Client: The target is a MADF domain-containing protein from Strongyloidea.

Target sequence: MDFAAKCQLISLVEEEECIWNPSIEDYSRLDKKNASWNRIHAAMAENGYSGGLLELKTQWKNLRDQWRKNQLNRGGVNCRPWTFEKHLLFLATAQNEA

Starting minibinder: RSLEEFEDELFELKRERRRRIRRLKRRAEKRGSEEEIRRVAALKRNFNRLFAAWYNIMYGDDLDVSAKRRRAEKILEAIKKALARVR

The predicted pose of the binder on its target:
């Protein structure tokens, strides 16, 4: 997926709070998460994404895991901004996810 | 006007869209109005298309900086117009 497609994915995930916010009841609801991912996949397909749902989930997992790593290593080597940092700022409200 | 300034405006418009869409959705659900629920879904799809178009223009490799700026401004204007209709 190119950079623009990853930004679209991040924007769609932000609108599906049960995917990323452990503080809400729907976070533990598999049926709500499945519905959210189906909506995300449909929206991505409308804009030219030709891959499967599994790829989208994998891309999201990699982005979220990198965001978590970056939060833990804030004083690390080269404190330059990560390219997706501004797009993922909403995750800061759910830092207890580990 | 820099890429960062365009991004900051886009992020503010995304937050406003989220606020207004949530309000409209709760109102539609409270009223039990199938028509209002369908309208909310159509509005969400339209915003998603506008945001996707913005990402493709600003982060794509097909246009020079001047063309990107002009196209991005037009898309932001379209988002603002769409927001005004949602209140």
């Amino acid at each position: 997926m190119d950079f623009a497609a990853k930004c679209q994915l991040i924007s769609l995930v932000e609108e599906e709070e049960c995917i990323w916010n452990p503080s809400i009841e729907d976070y533990s609801r598999l049926d709500k998460k499945n519905a959210s991912w189906n909506r995300i996949h449909a929206a991505m397909a409308e804009n030219g994404y030709s891959g499967g749902l599994l790829e989208l989930k994998t891309q999201w997992k990699n982005l979220r895991d990198q965001w978590r790593k970056n939060q833990l290593n804030r004083g690390g080597v080269n404190c330059r901004p990560w390219t997706f940092e501004k797009h993922l700022l909403f995750l800061a409200t759910a830092q207890n996810e580990a | 006007r820099s890429l960062e300034e365009f991004e900051d405006e886009l992020f503010e418009l995304k937050r406003e869209r989220r606020r207004r869409i949530r309000r409209l959705k709760r109102r539609a659900e409270k009223r039990g109005s199938e028509e209002e629920i369908r309208r909310v879904a159509a509005l969400k799809r339209n915003f998603n298309r506008l945001f996707a178009a913005w990402y493709n223009i600003m982060y794509g490799d097909d246009l020079d900086v001047s063309a990107k700026r002009r196209r991005a401004e037009k898309i932001l204007e379209a988002i603002k117009k769409a927001l005004a209709r949602v209140r």

Consultant: All structures and outcomes here are computed predictions, with no experiment behind them.

Client: What happens with binder mutations K to H at position 14, R to H at 18, A to T at 52 and Y to F at 59?

Consultant: On helix 1, K14 hydrogen-bonds to target S11 and R18 forms a salt bridge with target E17. On helix 2, A52 meets target Q8, while Y59 covers target F3, A4 and C7 and hydrogen-bonds to H87. Predicted affinity is far lower, so the start remains the working design. The mutant has no reliable placement, leaving the cause open.

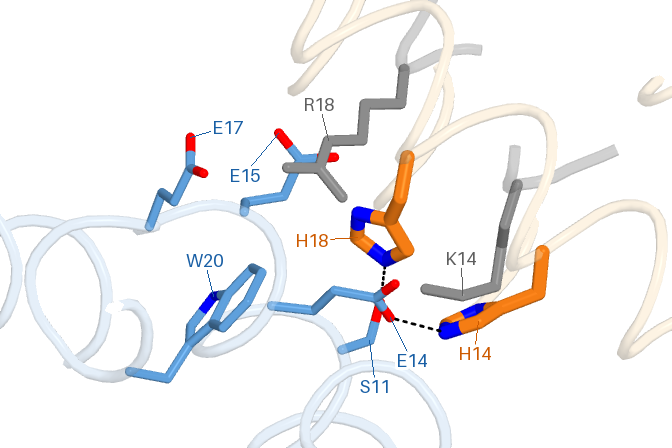
K to H at 14 and R to H at 18 near target S11 and E17, with old side chains gray, new ones orange and target residues blue. Dashes in these pictures mark polar contacts in a single prediction; the description keeps to bonds found in a majority of the models.

Client: And E to K at position 4, A to E at 52 and Y to Q at 59?

Consultant: E4, on helix 1, pairs with target K86; the others meet the target's A4 and Q8 region. The calculation strongly disfavors this mutant and cannot place it confidently. Charge repulsion and the missing ring could both contribute.

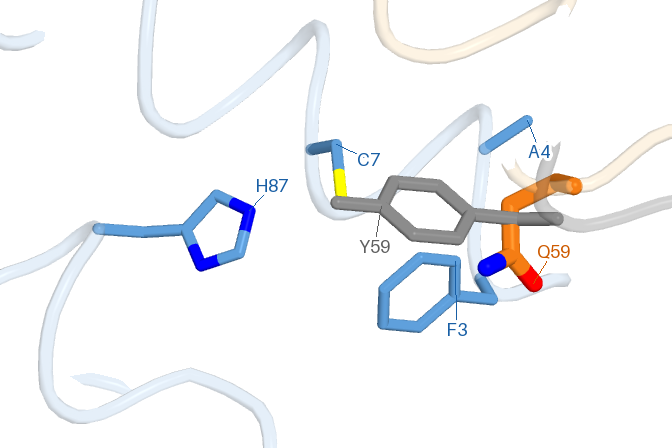
Y to Q at 59 beside target F3, A4, C7 and H87.

Client: What about A to D at position 41, A to F at 52, Y to W at 55 and Y to F at 59?

Consultant: All lie on helix 2. A41 has no steady partner, and Y55, between A52 and Y59, touches target A4, C7, Q8, S11 and H87. This is predicted to strengthen binding and becomes the working design. F52 reaches beyond target Q8 to A4, A5 and N47, W55 keeps the tyrosine's partners, and F59 lets go of target H87. Broader aromatic coverage probably helps, though no mutation is isolated.

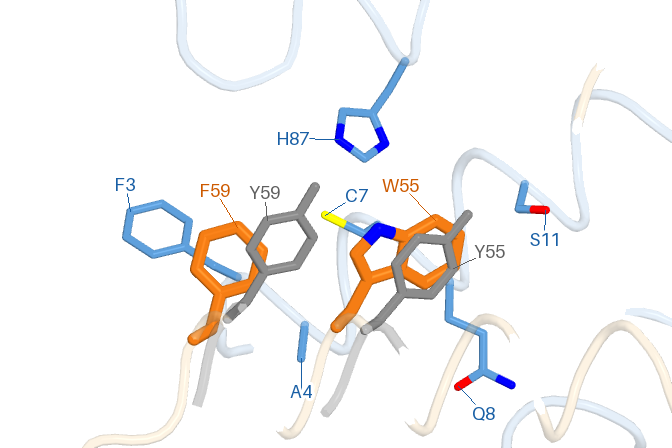
Y to W at 55 and Y to F at 59 with target F3, A4, C7, Q8, S11 and H87.

Client: How about F to L at position 11 and F to A at 52?

Consultant: F11, on helix 1, rests against target K86 and H87, and F52 spans the patch around target Q8. The pair is predicted to weaken binding. L11 keeps its partners, but A52 misses target A4 and A5, suggesting that smaller side chains bury too little surface.

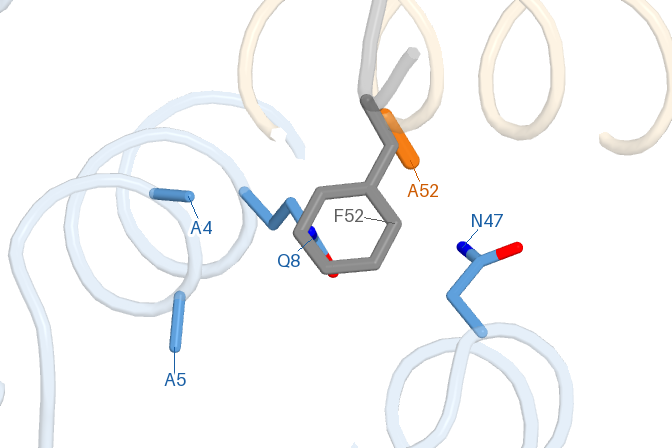
F to A at 52 near target A4, A5, Q8 and N47.

Client: And E to Y at position 7, K to R at 14 and F to I at 59?

Consultant: E7, on helix 1, grazes target K86, K14 meets target S11 and E14, and F59 covers target F3, A4 and C7. Predicted affinity is much lower. Y7 finds no partner, R14 adds a bond to target H87's backbone, and I59 loses target C7. Binder W55 also loses target A4 and Q8, so the aromatic patch may be unseated.

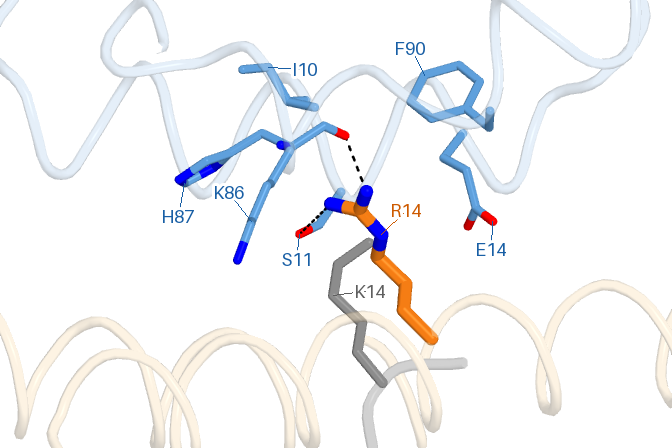
K to R at 14 near target S11, E14 and H87.

Client: What of R to L at position 18 and S to E at 66?

Consultant: R18 now forms salt bridges with target E14 and E15; S66, on helix 3, makes no steady contact. The calculation favors this mutant, and both mutations carry forward. L18 lies against those same glutamates, probably covering their carbon stems: even charged residues offer nonpolar surface.

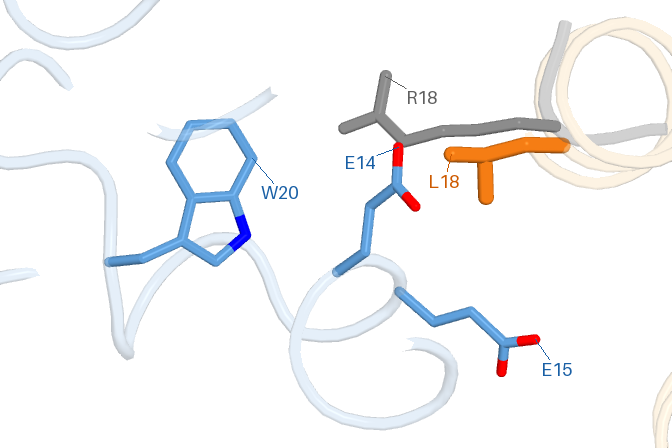
R to L at 18 beside target E14 and E15.

Client: And E to A at position 7, K to R at 14, N to P at 48 and F to L at 59?

Consultant: N48, on helix 2, skims target Q8, L12 and E15. The others have their earlier partners, with F59 also reaching target T83. The set is predicted to be very harmful, and no dependable bound arrangement emerges. Proline may distort the helix, and leucine lacks the flat ring.

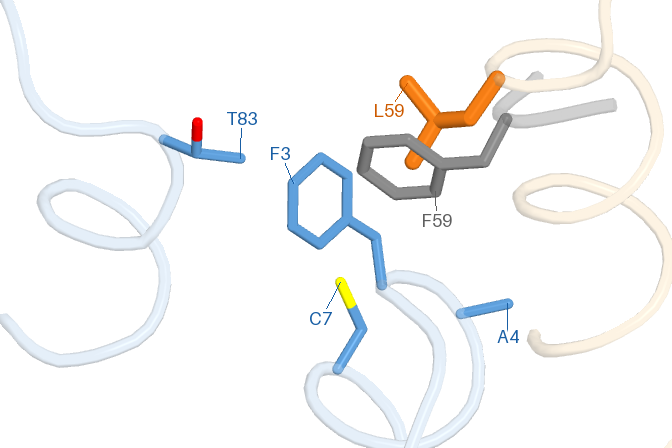
F to L at 59, overlaid on the earlier design's pose, with target F3, A4, C7 and T83.

Client: What about K to Y at position 44, R to P at 45 and N to H at 48?

Consultant: Along helix 2, K44 and N48 only brush target E15, and R45 touches target E46. Predicted affinity is higher, making this the working design. Y44 leans on target E15, while H48 contacts target L12 and hydrogen-bonds to E15 and, through backbone, Q8. These gains plausibly outweigh the contact P45 gives up.

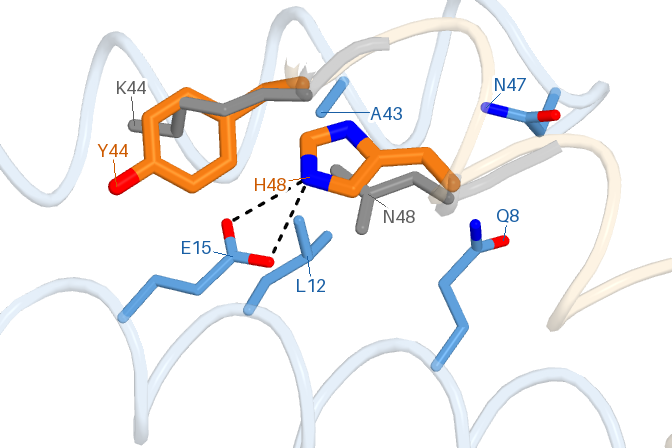
N to H at 48 and K to Y at 44 near target Q8, L12 and E15.

Client: And E to Q at position 4, E to L at 7, F to I at 11 and R to T at 17?

Consultant: On helix 1, E4 grazes target K86, E7 pairs with it and F11 lies against it; R17 pairs with target E15. The calculation disfavors the mutant. The binder shifts, L7 and I11 touch only target H87, and Q4 and T17 lack steady partners. The lost salt bridges may have held this helix in place.

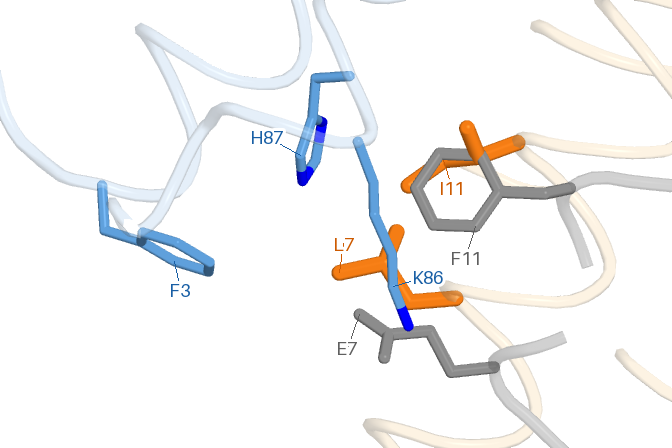
F to I at 11 and E to L at 7 near target K86 and H87.

Client: How about E to R at position 12, D to S at 64 and R to E at 85?

Consultant: They sit in helix 1, a loop and helix 3, none steadily touching the target. Predicted affinity is far lower. The replacements make no contact either, yet binder R17 loses its salt bridge and H48 its hydrogen bonds. The contacts don't explain how.

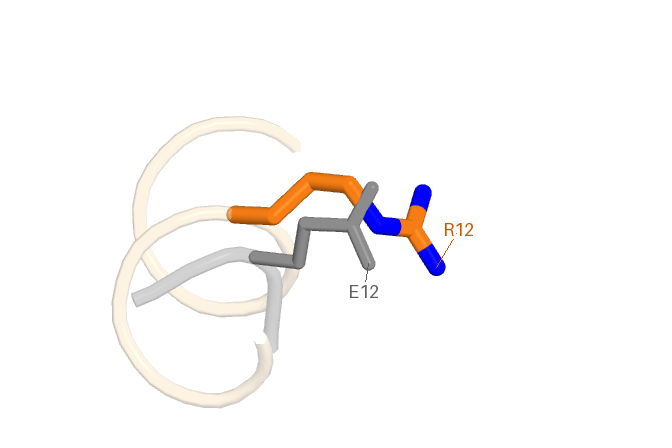
E to R at 12, with no target residue near enough to draw.

Client: And R to Y at position 22, Y to H at 44, H to M at 48 and R to E at 49?

Consultant: R22, on helix 1, bonds to target E14's backbone, Y44 and H48 engage target E15, and R49 skims target N47. This is predicted to weaken binding greatly. Y22 keeps the backbone bond and H44 bonds to target E15, but M48 retains only target L12. Methionine's inability to replace histidine's hydrogen bonds is one likely factor.

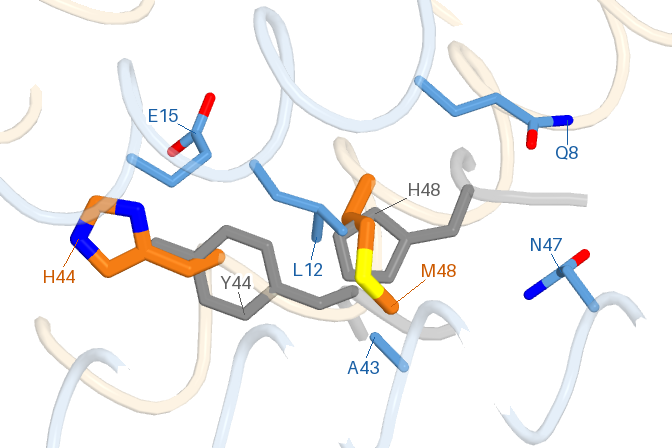
H to M at 48 and Y to H at 44 near target Q8, L12 and E15.

Client: What of F to Q at position 52 and F to I at 59?

Consultant: F52 covers target A4, Q8 and N47, and F59 target F3, A4, C7 and T83. The calculation heavily disfavors the pair and finds no trustworthy placement. Removing both rings probably strips away too much nonpolar contact.

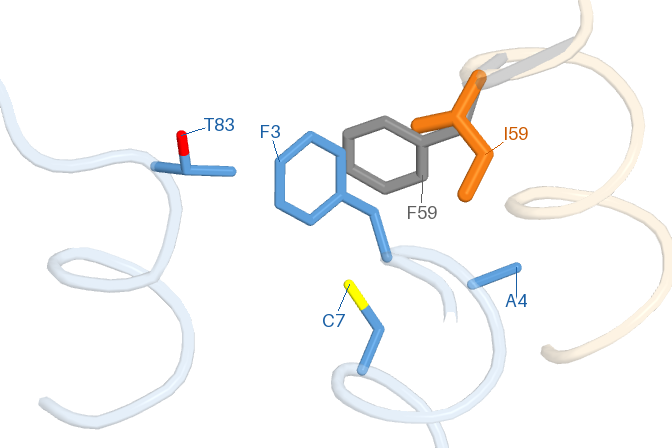
F to I at 59, overlaid on the earlier design's pose, with target F3, A4, C7 and T83.

Client: And I to V at position 21, H to R at 48 and W to F at 55?

Consultant: I21, on helix 1, has no steady partner, H48 bonds to target Q8 and E15, and W55 spans target A4, C7, Q8, S11 and H87. The mutations are predicted to be harmful. R48 pairs with target E15 but drops the Q8 bond, and F55 misses target A4 and S11. Either loss could matter.

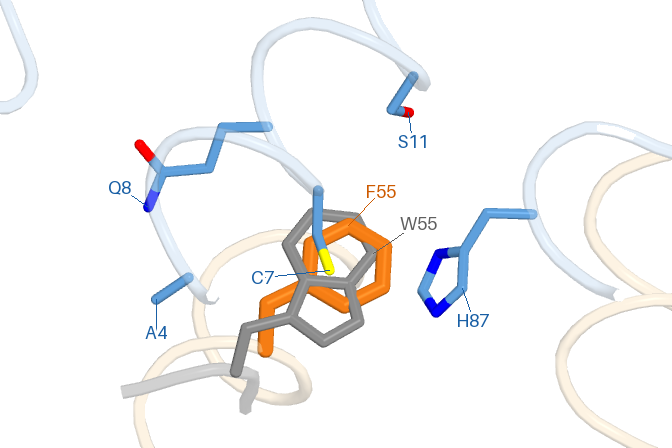
W to F at 55 among target A4, C7, Q8, S11 and H87.

Client: What about K to R at position 14 and R to S at 49?

Consultant: K14 bonds to target S11 and pairs with E14; R49 lightly touches target N47. Predicted affinity is much lower. S49 keeps that light touch. R14 keeps the salt bridge but bonds to target H87's backbone instead of S11, which binder W55 also loses. Arginine may be too bulky here.

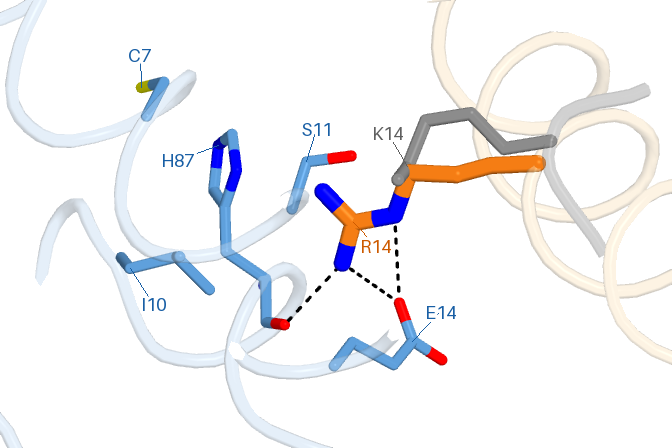
K to R at 14 beside target S11, E14 and H87.

Client: And D to E at position 8, Y to W at 44, F to W at 51 and F to Y at 52?

Consultant: D8, on helix 1, pairs with target K86, Y44 touches target E15, F51 grazes target S11, and F52 covers the target's Q8 patch. The set is predicted to be about neutral, so the working design stays. W44 and Y52 keep their partners. W51 gains target Q8, S11 and a bond to C7's backbone, but W55 loses target Q8 and S11, and E8 loses the salt bridge. Gains and losses seem to cancel.

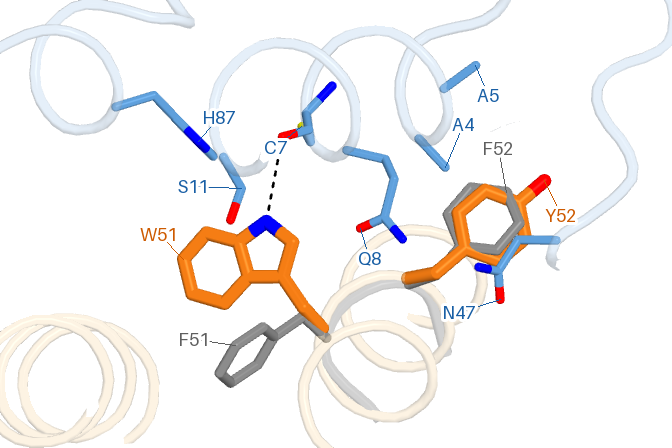
F to Y at 52 and F to W at 51 near target C7, Q8, S11 and N47.

Client: How about L to A at positions 18 and 43?

Consultant: L18 covers target E14 and E15; L43, on helix 2, has no steady target contact. This is predicted to weaken binding sharply. A18 misses target E15, and binder K14, R22 and H48 lose hydrogen bonds. Alanine is probably too short at 18, though trimming 43 might also loosen the binder's fold.

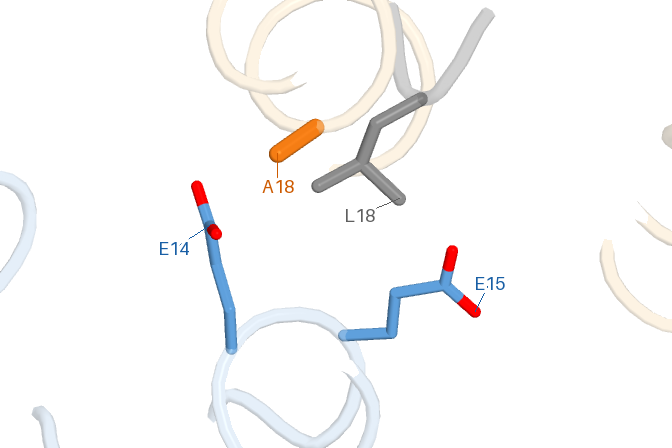
L to A at 18 beside target E14 and E15.

Client: And K to L at position 14, Y to N at 44, F to H at 51 and F to W at 59?

Consultant: K14 holds target S11 and E14, Y44 meets target E15, F51 skims target S11, and F59 covers the target's F3 patch. The calculation strongly disfavors the mutant. H51 bonds to target S11, but L14 and N44 lose contact, and W59 keeps only target F3. Leucine cannot supply lysine's polar bonds, and tryptophan may overfill its site.

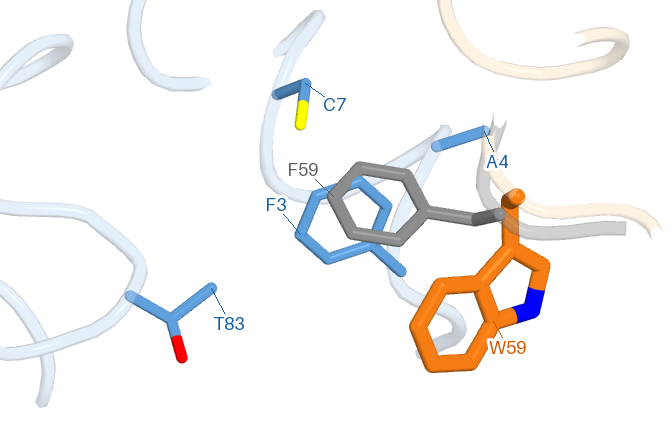
F to W at 59 near target F3, A4, C7 and T83.

Client: Which design is best overall?

Consultant: The working design carrying L18, D41, Y44, P45, H48, F52, W55, F59 and E66. Its interface is confidently modelled, and its predicted affinity is far higher than the start's.

Its sequence: RSLEEFEDELFELKRERLRRIRRLKRRAEKRGSEEEIRRVDALYPNFHRLFFAWWNIMFGDDLDVEAKRRRAEKILEAIKKALARVR

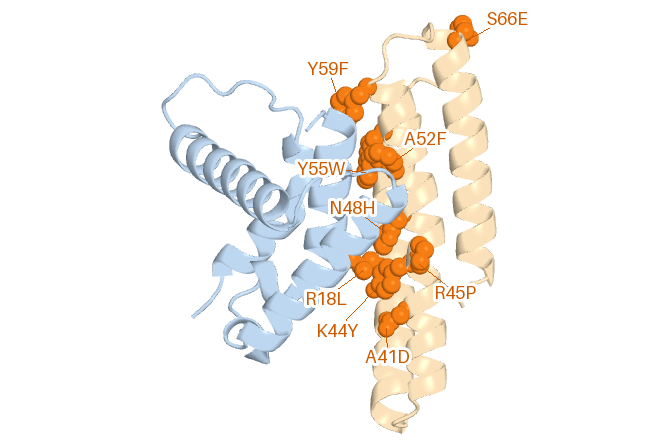
The final complex, with the target pale blue, the binder pale orange and side chains that differ from the start as orange spheres.

Client: What does this target want from a binder?

Consultant: Mutations come in groups here, so individual preferences are inferred. On helix 2, the predictions favor aromatic rings over target F3, A4, C7 and Q8: F or Y at 52, W at 55 and F at 59. They also favor a large ring at 44 and a hydrogen-bonding histidine at 48, both beside target E15.

On helix 1, they favor acidic residues at 7 and 8 and phenylalanine at 11 around target K86, and lysine at 14 for target S11 and E14. Leucine at 18 and arginines at 17 and 22 engage the target's E14 and E15 pair.

They disfavor mutants that shrink these nonpolar side chains, replace K14 even with arginine, put tryptophan at 59 or give up H48's hydrogen bonds. Mutations away from the interface cannot be assumed harmless either.